# Designing a minibinder against a muconolactone isomerase domain-containing protein

The target is a muconolactone isomerase domain-containing protein from Bacteroidota.

Target sequence: MKRIFVDISSDLNRVNNLQELLPKQLEAANVMKEQGVLEHVFVKSGGTGAVLIFKDVEEHTVKELVATLPLAPYFGTIAVNLVEKSF

Starting binder: SEEVREKVRRGRRLFREALREEGFSEEEAEKLSRDAILILFAYYVRYPGKFLDLTDEEQVRALLRELKRRARRRGSDSPEELLRVLREFVRSQ

Co-folded model of the target and the binder:
């Protein structure tokens, strides 16, 4: 089954208003989950980024959705790969 | 956040209905309304003072007309092009 694997690096120490933005980030992500396009979110150890797993949505839309997230101005590298779930 | 979920559901439905009225197929309208509402909502969360009222049918229709106008100037009002125009529109606000 096809998925879009998004690997985000971030430096949360550069987010001056993290207390304001983090709840907004979670709310945006929860809506994406409710609408059926965001399957999983993994927070990297040490707070150095996240991995997002999208399904049932095209890569170009995923790129737009990631770019609209509240924390997006603070993302470092963003890698987007089309993958298939083997099992 | 049930109030937020209700606004998203209503906005998605209004957008889908507007797309159907503009001649998009049921399948196109379903996919595009889902994707568009997610972009709009993510923008609203970041910039709440600039978000249009997604529960207002007239505002939804006006937005769609503007997106189609811009997309047609670029040669196509396909669902994919409408999403690109939407992204650029919200970013320019």
């Amino acid at each position: 089954m096809k998925r879009i694997f998004v690997d985000i690096s971030s430096d949360l120490n550069r987010v001056n208003n993290l207390q304001e933005l983090l709840p907004k980030q979670l709310e945006a992500a929860n809506v994406m989950k409710e609408q059926g396009v965001l399957e999983h979110v993994f927070v990297k150890s040490g707070g150095t980024g996240a991995v997002l797993i999208f399904k049932d949505v095209e890569e170009h839309t995923v790129k737009e959705l990631v770019a609209t997230l509240p924390l997006a101005p603070y993302f470092g590298t963003i890698a987007v790969n089309l993958v298939e779930k083997s099992f | 956040s049930e109030e937020v979920r209700e606004k998203v559901r209503r906005g998605r439905r209004l957008f889908r209905e507007a797309l159907r009225e503009e001649g998009f197929s049921e399948e196109e309208a379903e996919k595009l309304s889902r994707d568009a509402i997610l972009i709009l909502f993510a923008y609203y969360v970041r910039y709440p003072g600039k978000f249009l009222d997604l529960t207002d049918e007239e505002q939804v229709r006006a937005l769609l007309r503007e997106l189609k106008r811009r997309a047609r100037r670029r040669g196509s009002d396909s669902p994919e092009e409408l999403l690109r125009v939407l992204r650029e529109f919200v970013r320019s606000q």

All structures and effects described here come from calculation, and none has been measured in an experiment.

## The middle of the binder's second helix

What happens with alanine in place of Leu38 and lysine in place of Tyr43, both on the binder's second helix? The variant is predicted to bind better. Leu38 lies against the target's Val31, Met32, Gln35, Val37 and Leu65, whereas alanine reaches only Val37 and Leu65. Neither residue at 43 makes a lasting contact. The binder shifts, perhaps because a smaller side chain lets it settle differently, though neither swap can take sole credit. Both are kept in the parent sequence, the best design so far, on which the next variants are built.

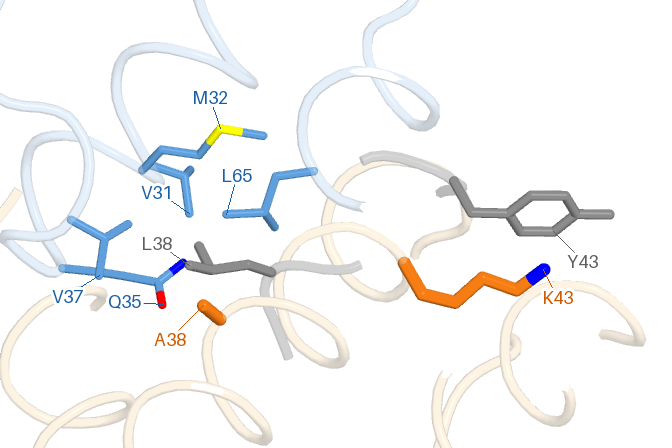
Alanine at binder position 38 and lysine at 43, with target Val31, Met32, Gln35, Val37 and Leu65; old side chains are gray, new ones orange and target residues blue. Throughout, dashed lines are the polar contacts of just the one model drawn; the discussion ignores those that don't recur across predictions.

How does the binder fare with leucine back in place of Ala38 and isoleucine in place of Ala42? The result is a predicted loss. Ala42 touches the target's Thr68, and isoleucine adds Met32 and Leu65, while Leu38 reaches Met32 and Gln35 but leaves Leu65. The binder moves, and its Ser1 and Arg12 lose hydrogen bonds. The added bulk may displace the helix.

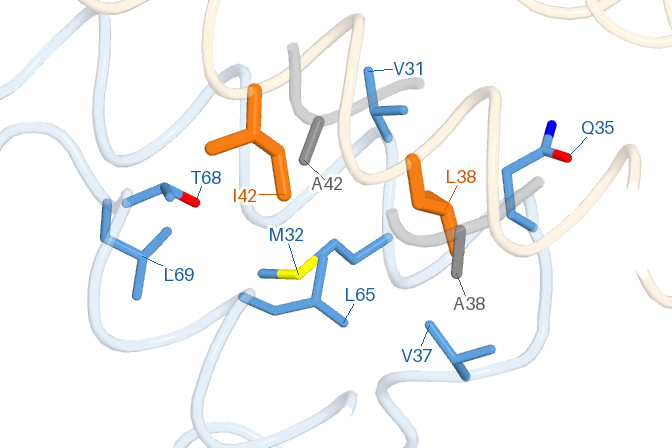
Leucine at binder position 38 and isoleucine at 42, near target Met32, Val37, Leu65 and Thr68.

What about serine in place of Val4, on the first helix, and asparagine in place of Val45, on the second? This variant is predicted to bind much worse. Val4 rests on the target's Glu34 and Val45 on Glu27 and Val31, but the replacements only graze them. Small polar groups probably cover these surfaces poorly.

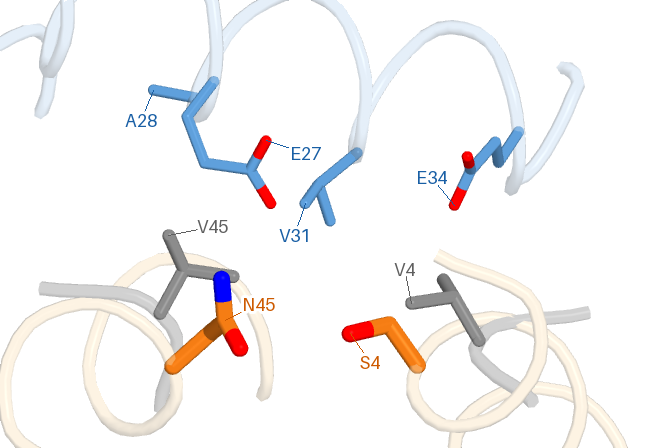
Serine at binder position 4 and asparagine at 45, with target Glu27, Ala28, Val31 and Glu34.

What does isoleucine in place of Ala42 do alone? It is computed to be strongly unfavorable. Where alanine sits against the target's Thr68, isoleucine leaves the binder without a reliable placement. A branched side chain may not fit among these particular neighbors.

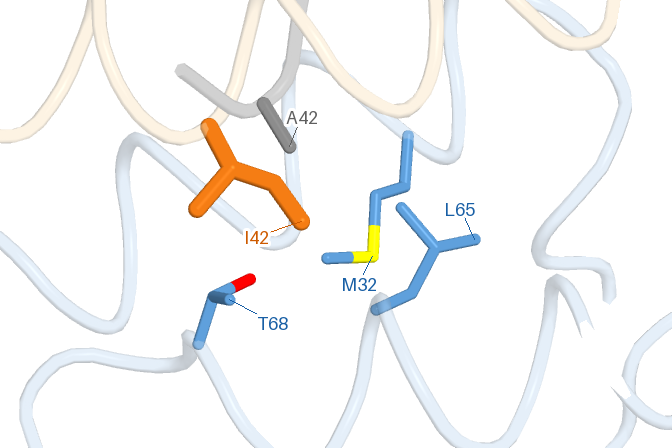
Isoleucine at binder position 42, with target Met32, Leu65 and Thr68.

Does leucine in place of Ala38 matter when paired with glutamine in place of Arg87, on the fourth helix? Predicted binding is about unchanged, and the parent sequence stays. Leucine regains the target's Val31, Met32 and Gln35 as the binder shifts, while glutamine keeps arginine's contact with Glu64 but drops His60. The swaps may offset each other, or each may matter little.

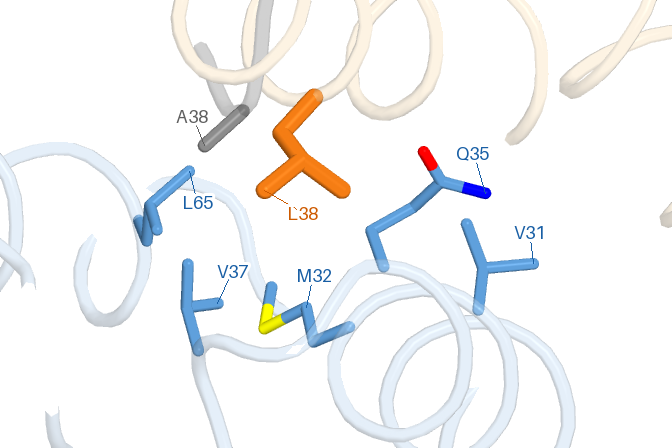
Leucine at binder position 38, among target Val31, Met32, Gln35, Val37 and Leu65.

And alanine in place of Phe41 together with isoleucine in place of Ala42? The pair is favored by the calculation, and both swaps enter the parent sequence. Phe41 only brushes the target's Val31 and Gln35, so little contact is given up. Ile42 now lies against Ala28 and Met32 as well as Thr68. Since the same isoleucine is disfavored beside Phe41, removing the ring plausibly lets it settle into this largely nonpolar patch.

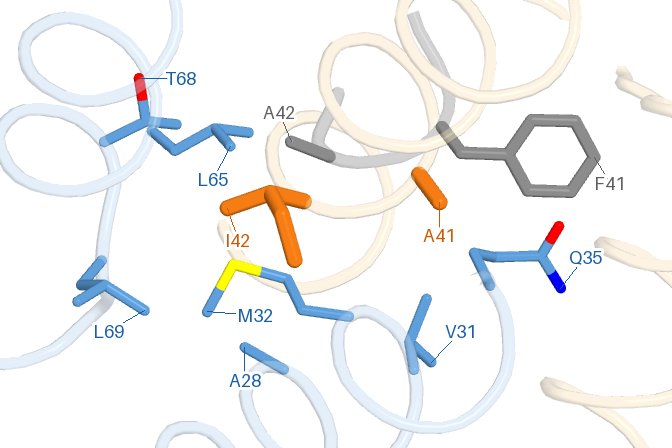
Alanine at binder position 41 and isoleucine at 42, near target Ala28, Val31, Met32 and Thr68.

## The fourth helix and the polar rim

What follows from glutamate in place of Arg12, on the first helix, and tyrosine in place of Arg87? A large predicted loss follows. Arg12 hydrogen-bonds to the backbone and side chain of the target's Gln35, which glutamate scarcely reaches. Tyr87 still contacts His60, Thr61 and Glu64, but cannot make the salt bridge that Arg87 now forms with the target's Glu58. Both swaps remove positive charge facing acidic surroundings, a possible cause.

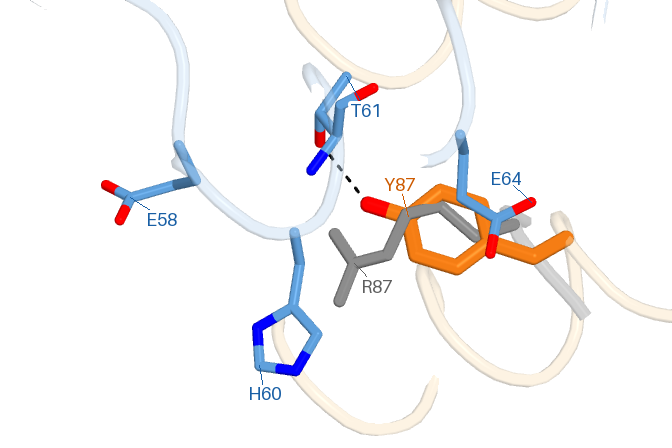
Tyrosine at binder position 87, with target Glu58, His60, Thr61 and Glu64.

How does phenylalanine in place of Leu83, also on the fourth helix, perform? It makes a far poorer predicted binder. Leucine hardly meets the target's Glu58 and Thr61, while the ring presses against His60 and Thr61. Elsewhere, the binder's Lys31 and Arg34 lose hydrogen bonds to the target's backbone at Gly36, Lys55 and Asp56. The new packing seems to cost more than it brings.

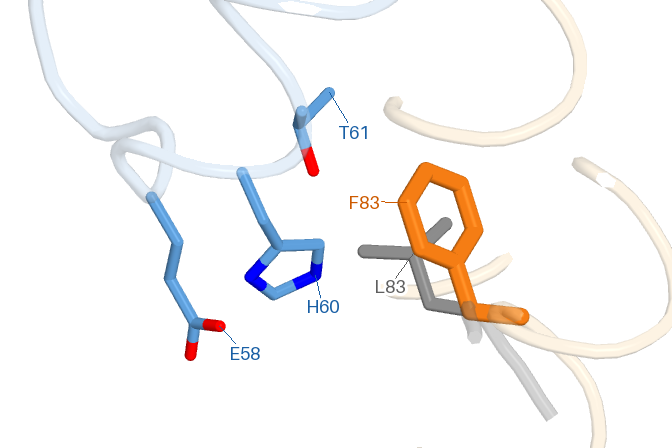
Phenylalanine at binder position 83, with target Glu58, His60 and Thr61.

What happens with lysine in place of both Arg87 and Arg91, a helical turn apart? The variant is strongly disfavored by the calculation. Lys87 hydrogen-bonds to the target's His60 but gives up the salt bridge to Glu58, and Lys91 loses the one to Glu64. The charge is unchanged, so arginine's reach and broad hydrogen-bonding tip probably matter at one or both sites.

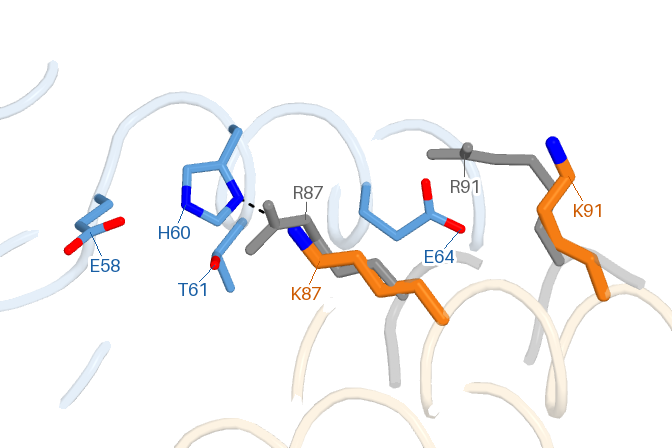
Lysines at binder positions 87 and 91, with target Glu58, His60, Thr61 and Glu64.

What of tyrosine in place of Arg46, on the second helix, with lysine in place of Val90, on the fourth? The pair is computed to be very unfavorable, and no dependable complex emerges. Val90 only skims the target's Glu64, but Arg46 hydrogen-bonds to the backbone of Ala67, Thr68 and Leu69 and rests on Pro70 and Pro73. Tyrosine cannot donate such a fan of bonds, making it the likelier culprit.

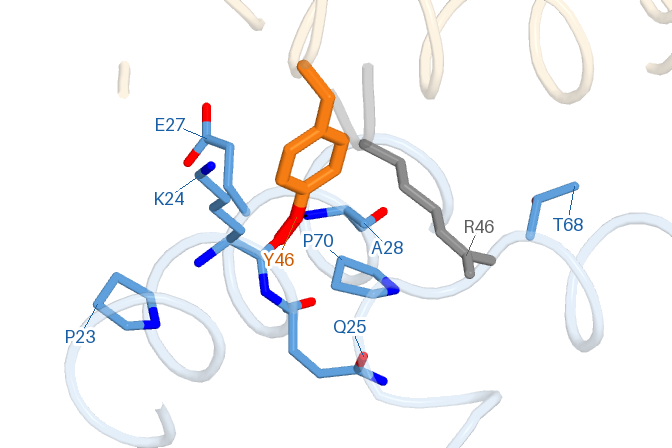
Tyrosine at binder position 46, near target Lys24, Glu27, Thr68 and Pro70.

How does the first helix respond to tryptophan in place of Val4 and tyrosine in place of Arg9? Binding is predicted to be much worse, and the binder's position becomes uncertain. In the parent sequence, Val4 leans on the target's Glu27 and Arg9 pairs with Glu34. Crowding by tryptophan, loss of the salt bridge, or both could be responsible.

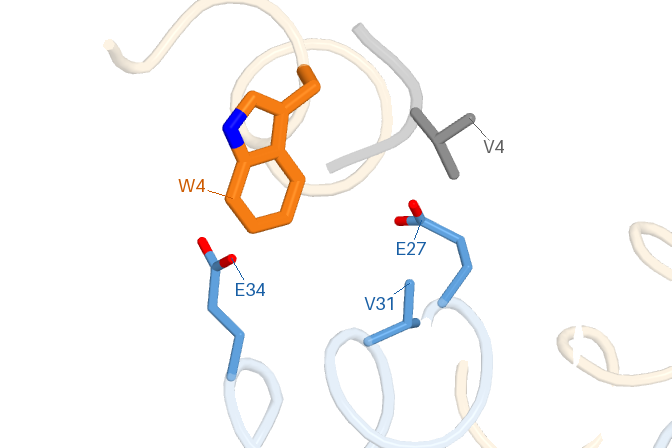
Tryptophan at binder position 4, overlaid on the parent's pose, with target Glu27, Val31 and Glu34.

What comes of tyrosine in place of Arg12 and serine in place of Arg87? This is a poorer predicted binder. Tyr12 has no lasting contact where arginine holds the target's Gln35. Ser87 hydrogen-bonds to His60 and touches Glu64, but the salt bridge to Glu58 disappears. The binder's Asp35 gains hydrogen bonds to the target's Glu58 backbone and Thr61, which may soften the loss.

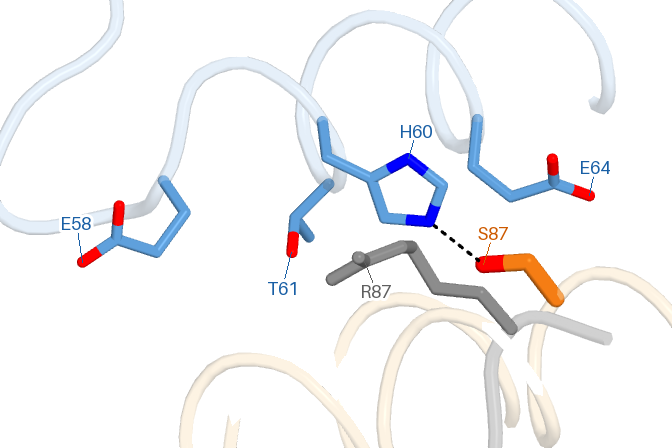
Serine at binder position 87, with target Glu58, His60, Thr61 and Glu64.

## Around the target's Gln35, Val37 and Asp56

What is the effect of leucine in place of Val8, on the first helix, and tryptophan in place of Asp35, on the second? The predicted loss is large, with no trustworthy binding arrangement. Val8 fits against the target's Val31 and Gln35, while the binder's Asp35 lightly touches the target's Val37, Asp56 and Val57. Both swaps add bulk, and a light contact need not mean spare room.

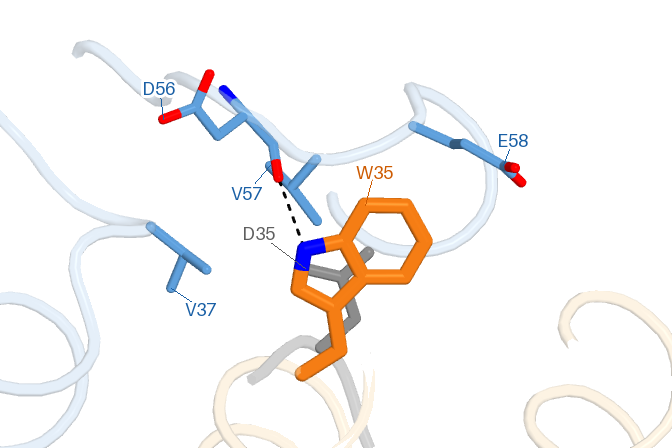
Tryptophan at binder position 35, with target Val37, Asp56, Val57 and Glu58.

How do methionine in place of Ile37 and glycine in place of Ala38 work out on the second helix? They are strongly disfavored by the calculation, which cannot place the binder with confidence. Ile37 normally meets the target's Gln35, and Ala38 its Val37. Glycine removes that methyl contact and tends to weaken helices, though flexible methionine may share the blame.

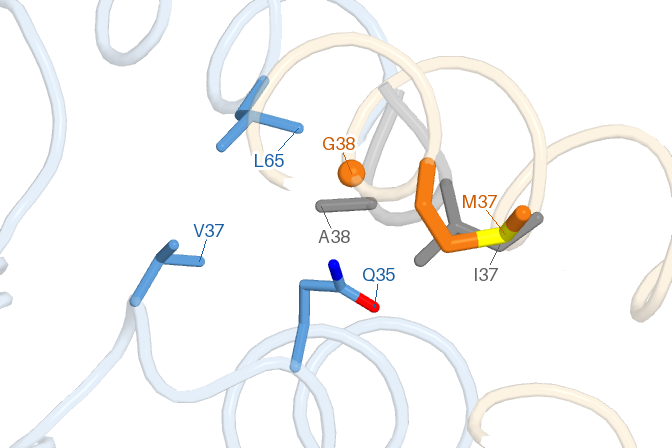
Methionine at binder position 37 and glycine at 38, with target Gln35, Val37 and Leu65.

What about tryptophan in place of the second helix's Arg34, with isoleucine in place of Arg87? The variant is a much poorer predicted binder, lacking any convincing pose. Arg34 hydrogen-bonds to the target's backbone at Gly36, Lys55 and Asp56, a network that tryptophan is unlikely to reproduce. Isoleucine can neither pair with the target's Glu58 nor hydrogen-bond to Thr61.

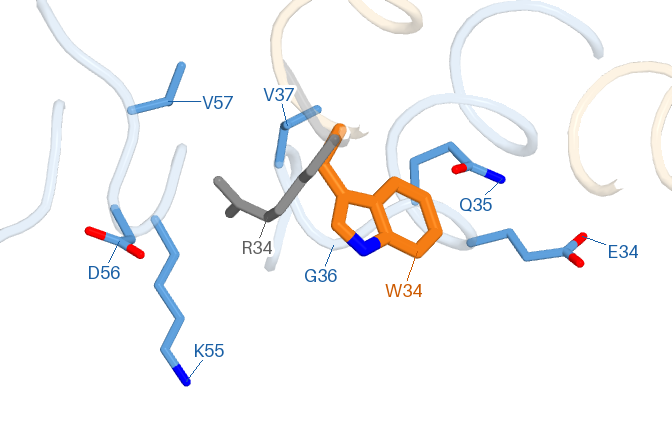
Tryptophan at binder position 34, superimposed on the parent's pose, near target Gly36, Val37, Lys55 and Asp56.

And tyrosine in place of both Arg5, on the first helix, and Arg34? This too is computed to be highly unfavorable, and the pose is unresolved. Arg5 forms a salt bridge with the target's Glu34, which neutral tyrosine cannot do. The target's loop backbone probably suits the binder's arginine at 34 better than a ring, although that position is not changed alone.

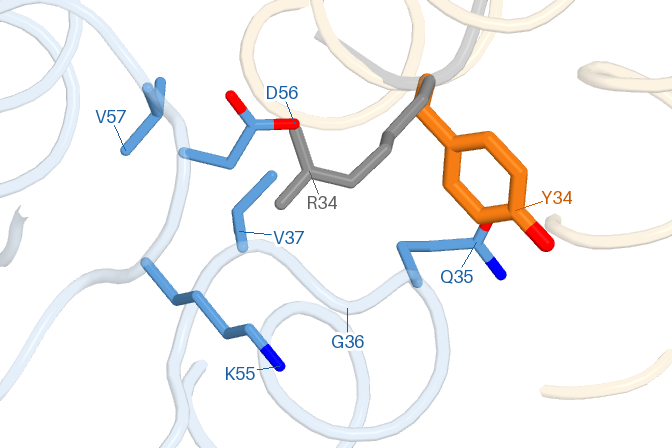
Tyrosine at binder position 34, laid onto the parent's pose, near target Gly36, Val37, Lys55 and Asp56.

## The flanks at the target's Glu27 and Glu58

What happens with alanine in place of Ser1, at the binder's tip, and tyrosine in place of Arg87? The variant is predicted to bind far worse. The backbone hydrogen bond from Ser1 to the target's Glu27 fades to a faint contact. Tyr87 keeps a hydrogen bond to Thr61 but loses the Glu58 salt bridge, and the binder's Lys31 and Arg34 lose bonds to the target's backbone. Tyr87 has now appeared in large predicted losses with different partners, which casts suspicion on it.

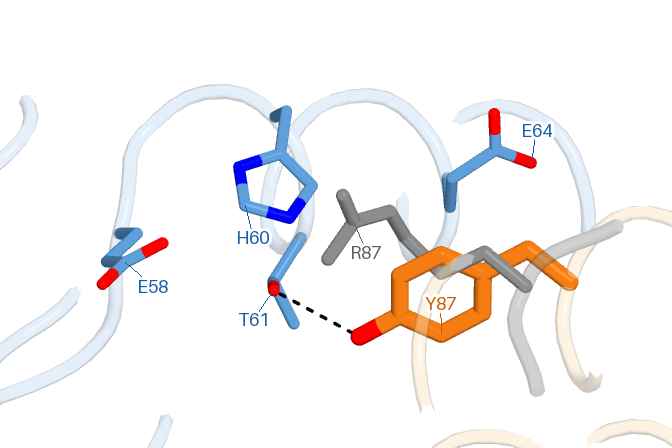
Tyrosine at binder position 87, beside target Glu58, His60, Thr61 and Glu64.

What does isoleucine in place of Val45 do? It brings a predicted gain and joins the parent sequence. Valine lies against the target's Lys24, Glu27 and Ala28, and isoleucine extends this to Val31. The binder's Ile39, Ile42 and Lys43 also pick up the target's Leu65, Leu69 and Thr68, respectively. The extra carbon apparently fills a nonpolar gap while keeping valine's branched shape.

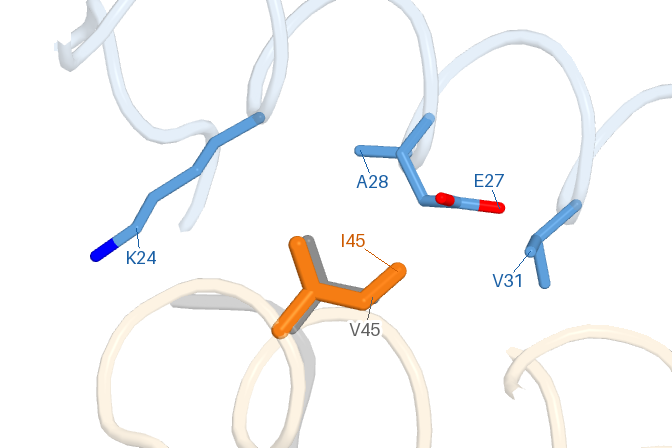
Isoleucine at binder position 45, with target Lys24, Glu27, Ala28 and Val31.

How does valine in place of the binder's Asp56, in a loop, combine with phenylalanine in place of Arg87? The calculation strongly disfavors the pair. Neither residue at 56 holds a steady contact with the target. Phe87 covers the target's His60, Thr61 and Glu64 as arginine does, but lacks the Glu58 salt bridge and the Thr61 hydrogen bond. Packing alone appears insufficient here, though an effect on the binder's loop cannot be excluded.

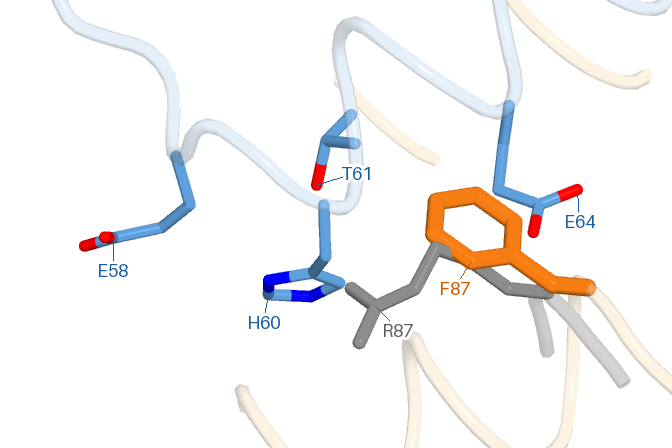
Phenylalanine at binder position 87, with target Glu58, His60, Thr61 and Glu64.

## The interface as a whole

The best design carries Ala38, Ala41, Ile42, Lys43 and Ile45. It is predicted to bind far better than the starting binder, with a confidently modelled interface.

Final binder: SEEVREKVRRGRRLFREALREEGFSEEEAEKLSRDAIAILAIKYIRYPGKFLDLTDEEQVRALLRELKRRARRRGSDSPEELLRVLREFVRSQ

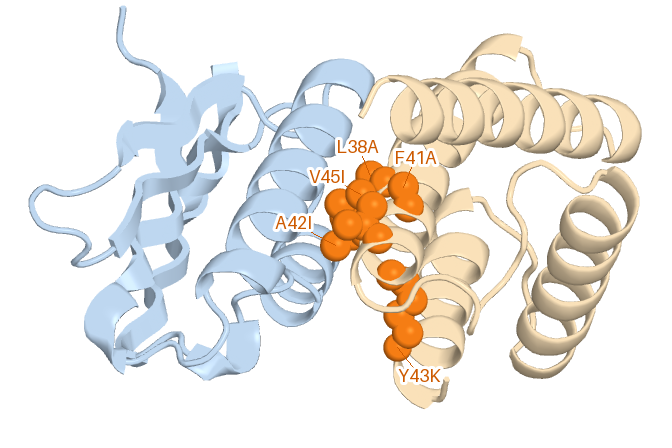
The whole final complex, with the target pale blue, the binder pale orange and side chains that differ from the start as orange spheres.

At the center, the predictions favor carefully sized nonpolar side chains on the binder's second helix. Isoleucine at 45, the only favorable swap made alone, covers the target's Lys24, Glu27, Ala28 and Val31. Isoleucine at 42 meets Ala28, Met32, Thr68 and Leu69, but is favored only alongside alanine at 41. Alanine suits position 38 against the target's Val37, although leucine is tolerated in one combination. On the first helix, Val4 and Val8 supply modest packing against the target's Glu27, Val31 and Gln35.

Around this center, the predictions favor keeping the binder's arginines. Arg34 and Arg46 grip the target's backbone, Arg12 holds Gln35, and Arg9, Arg87 and Arg91 pair with Glu34, Glu58 and Glu64, respectively. These were changed only in pairs of swaps, so their individual worth is inferred.

The calculations argue against aromatic rings at those arginine sites or at binder positions 4, 35 and 83, against small polar residues at 4 and 45 together, and against glycine at 38 with methionine at 37. Added bulk is favored only where it fits without disturbing the surrounding hydrogen bonds and salt bridges.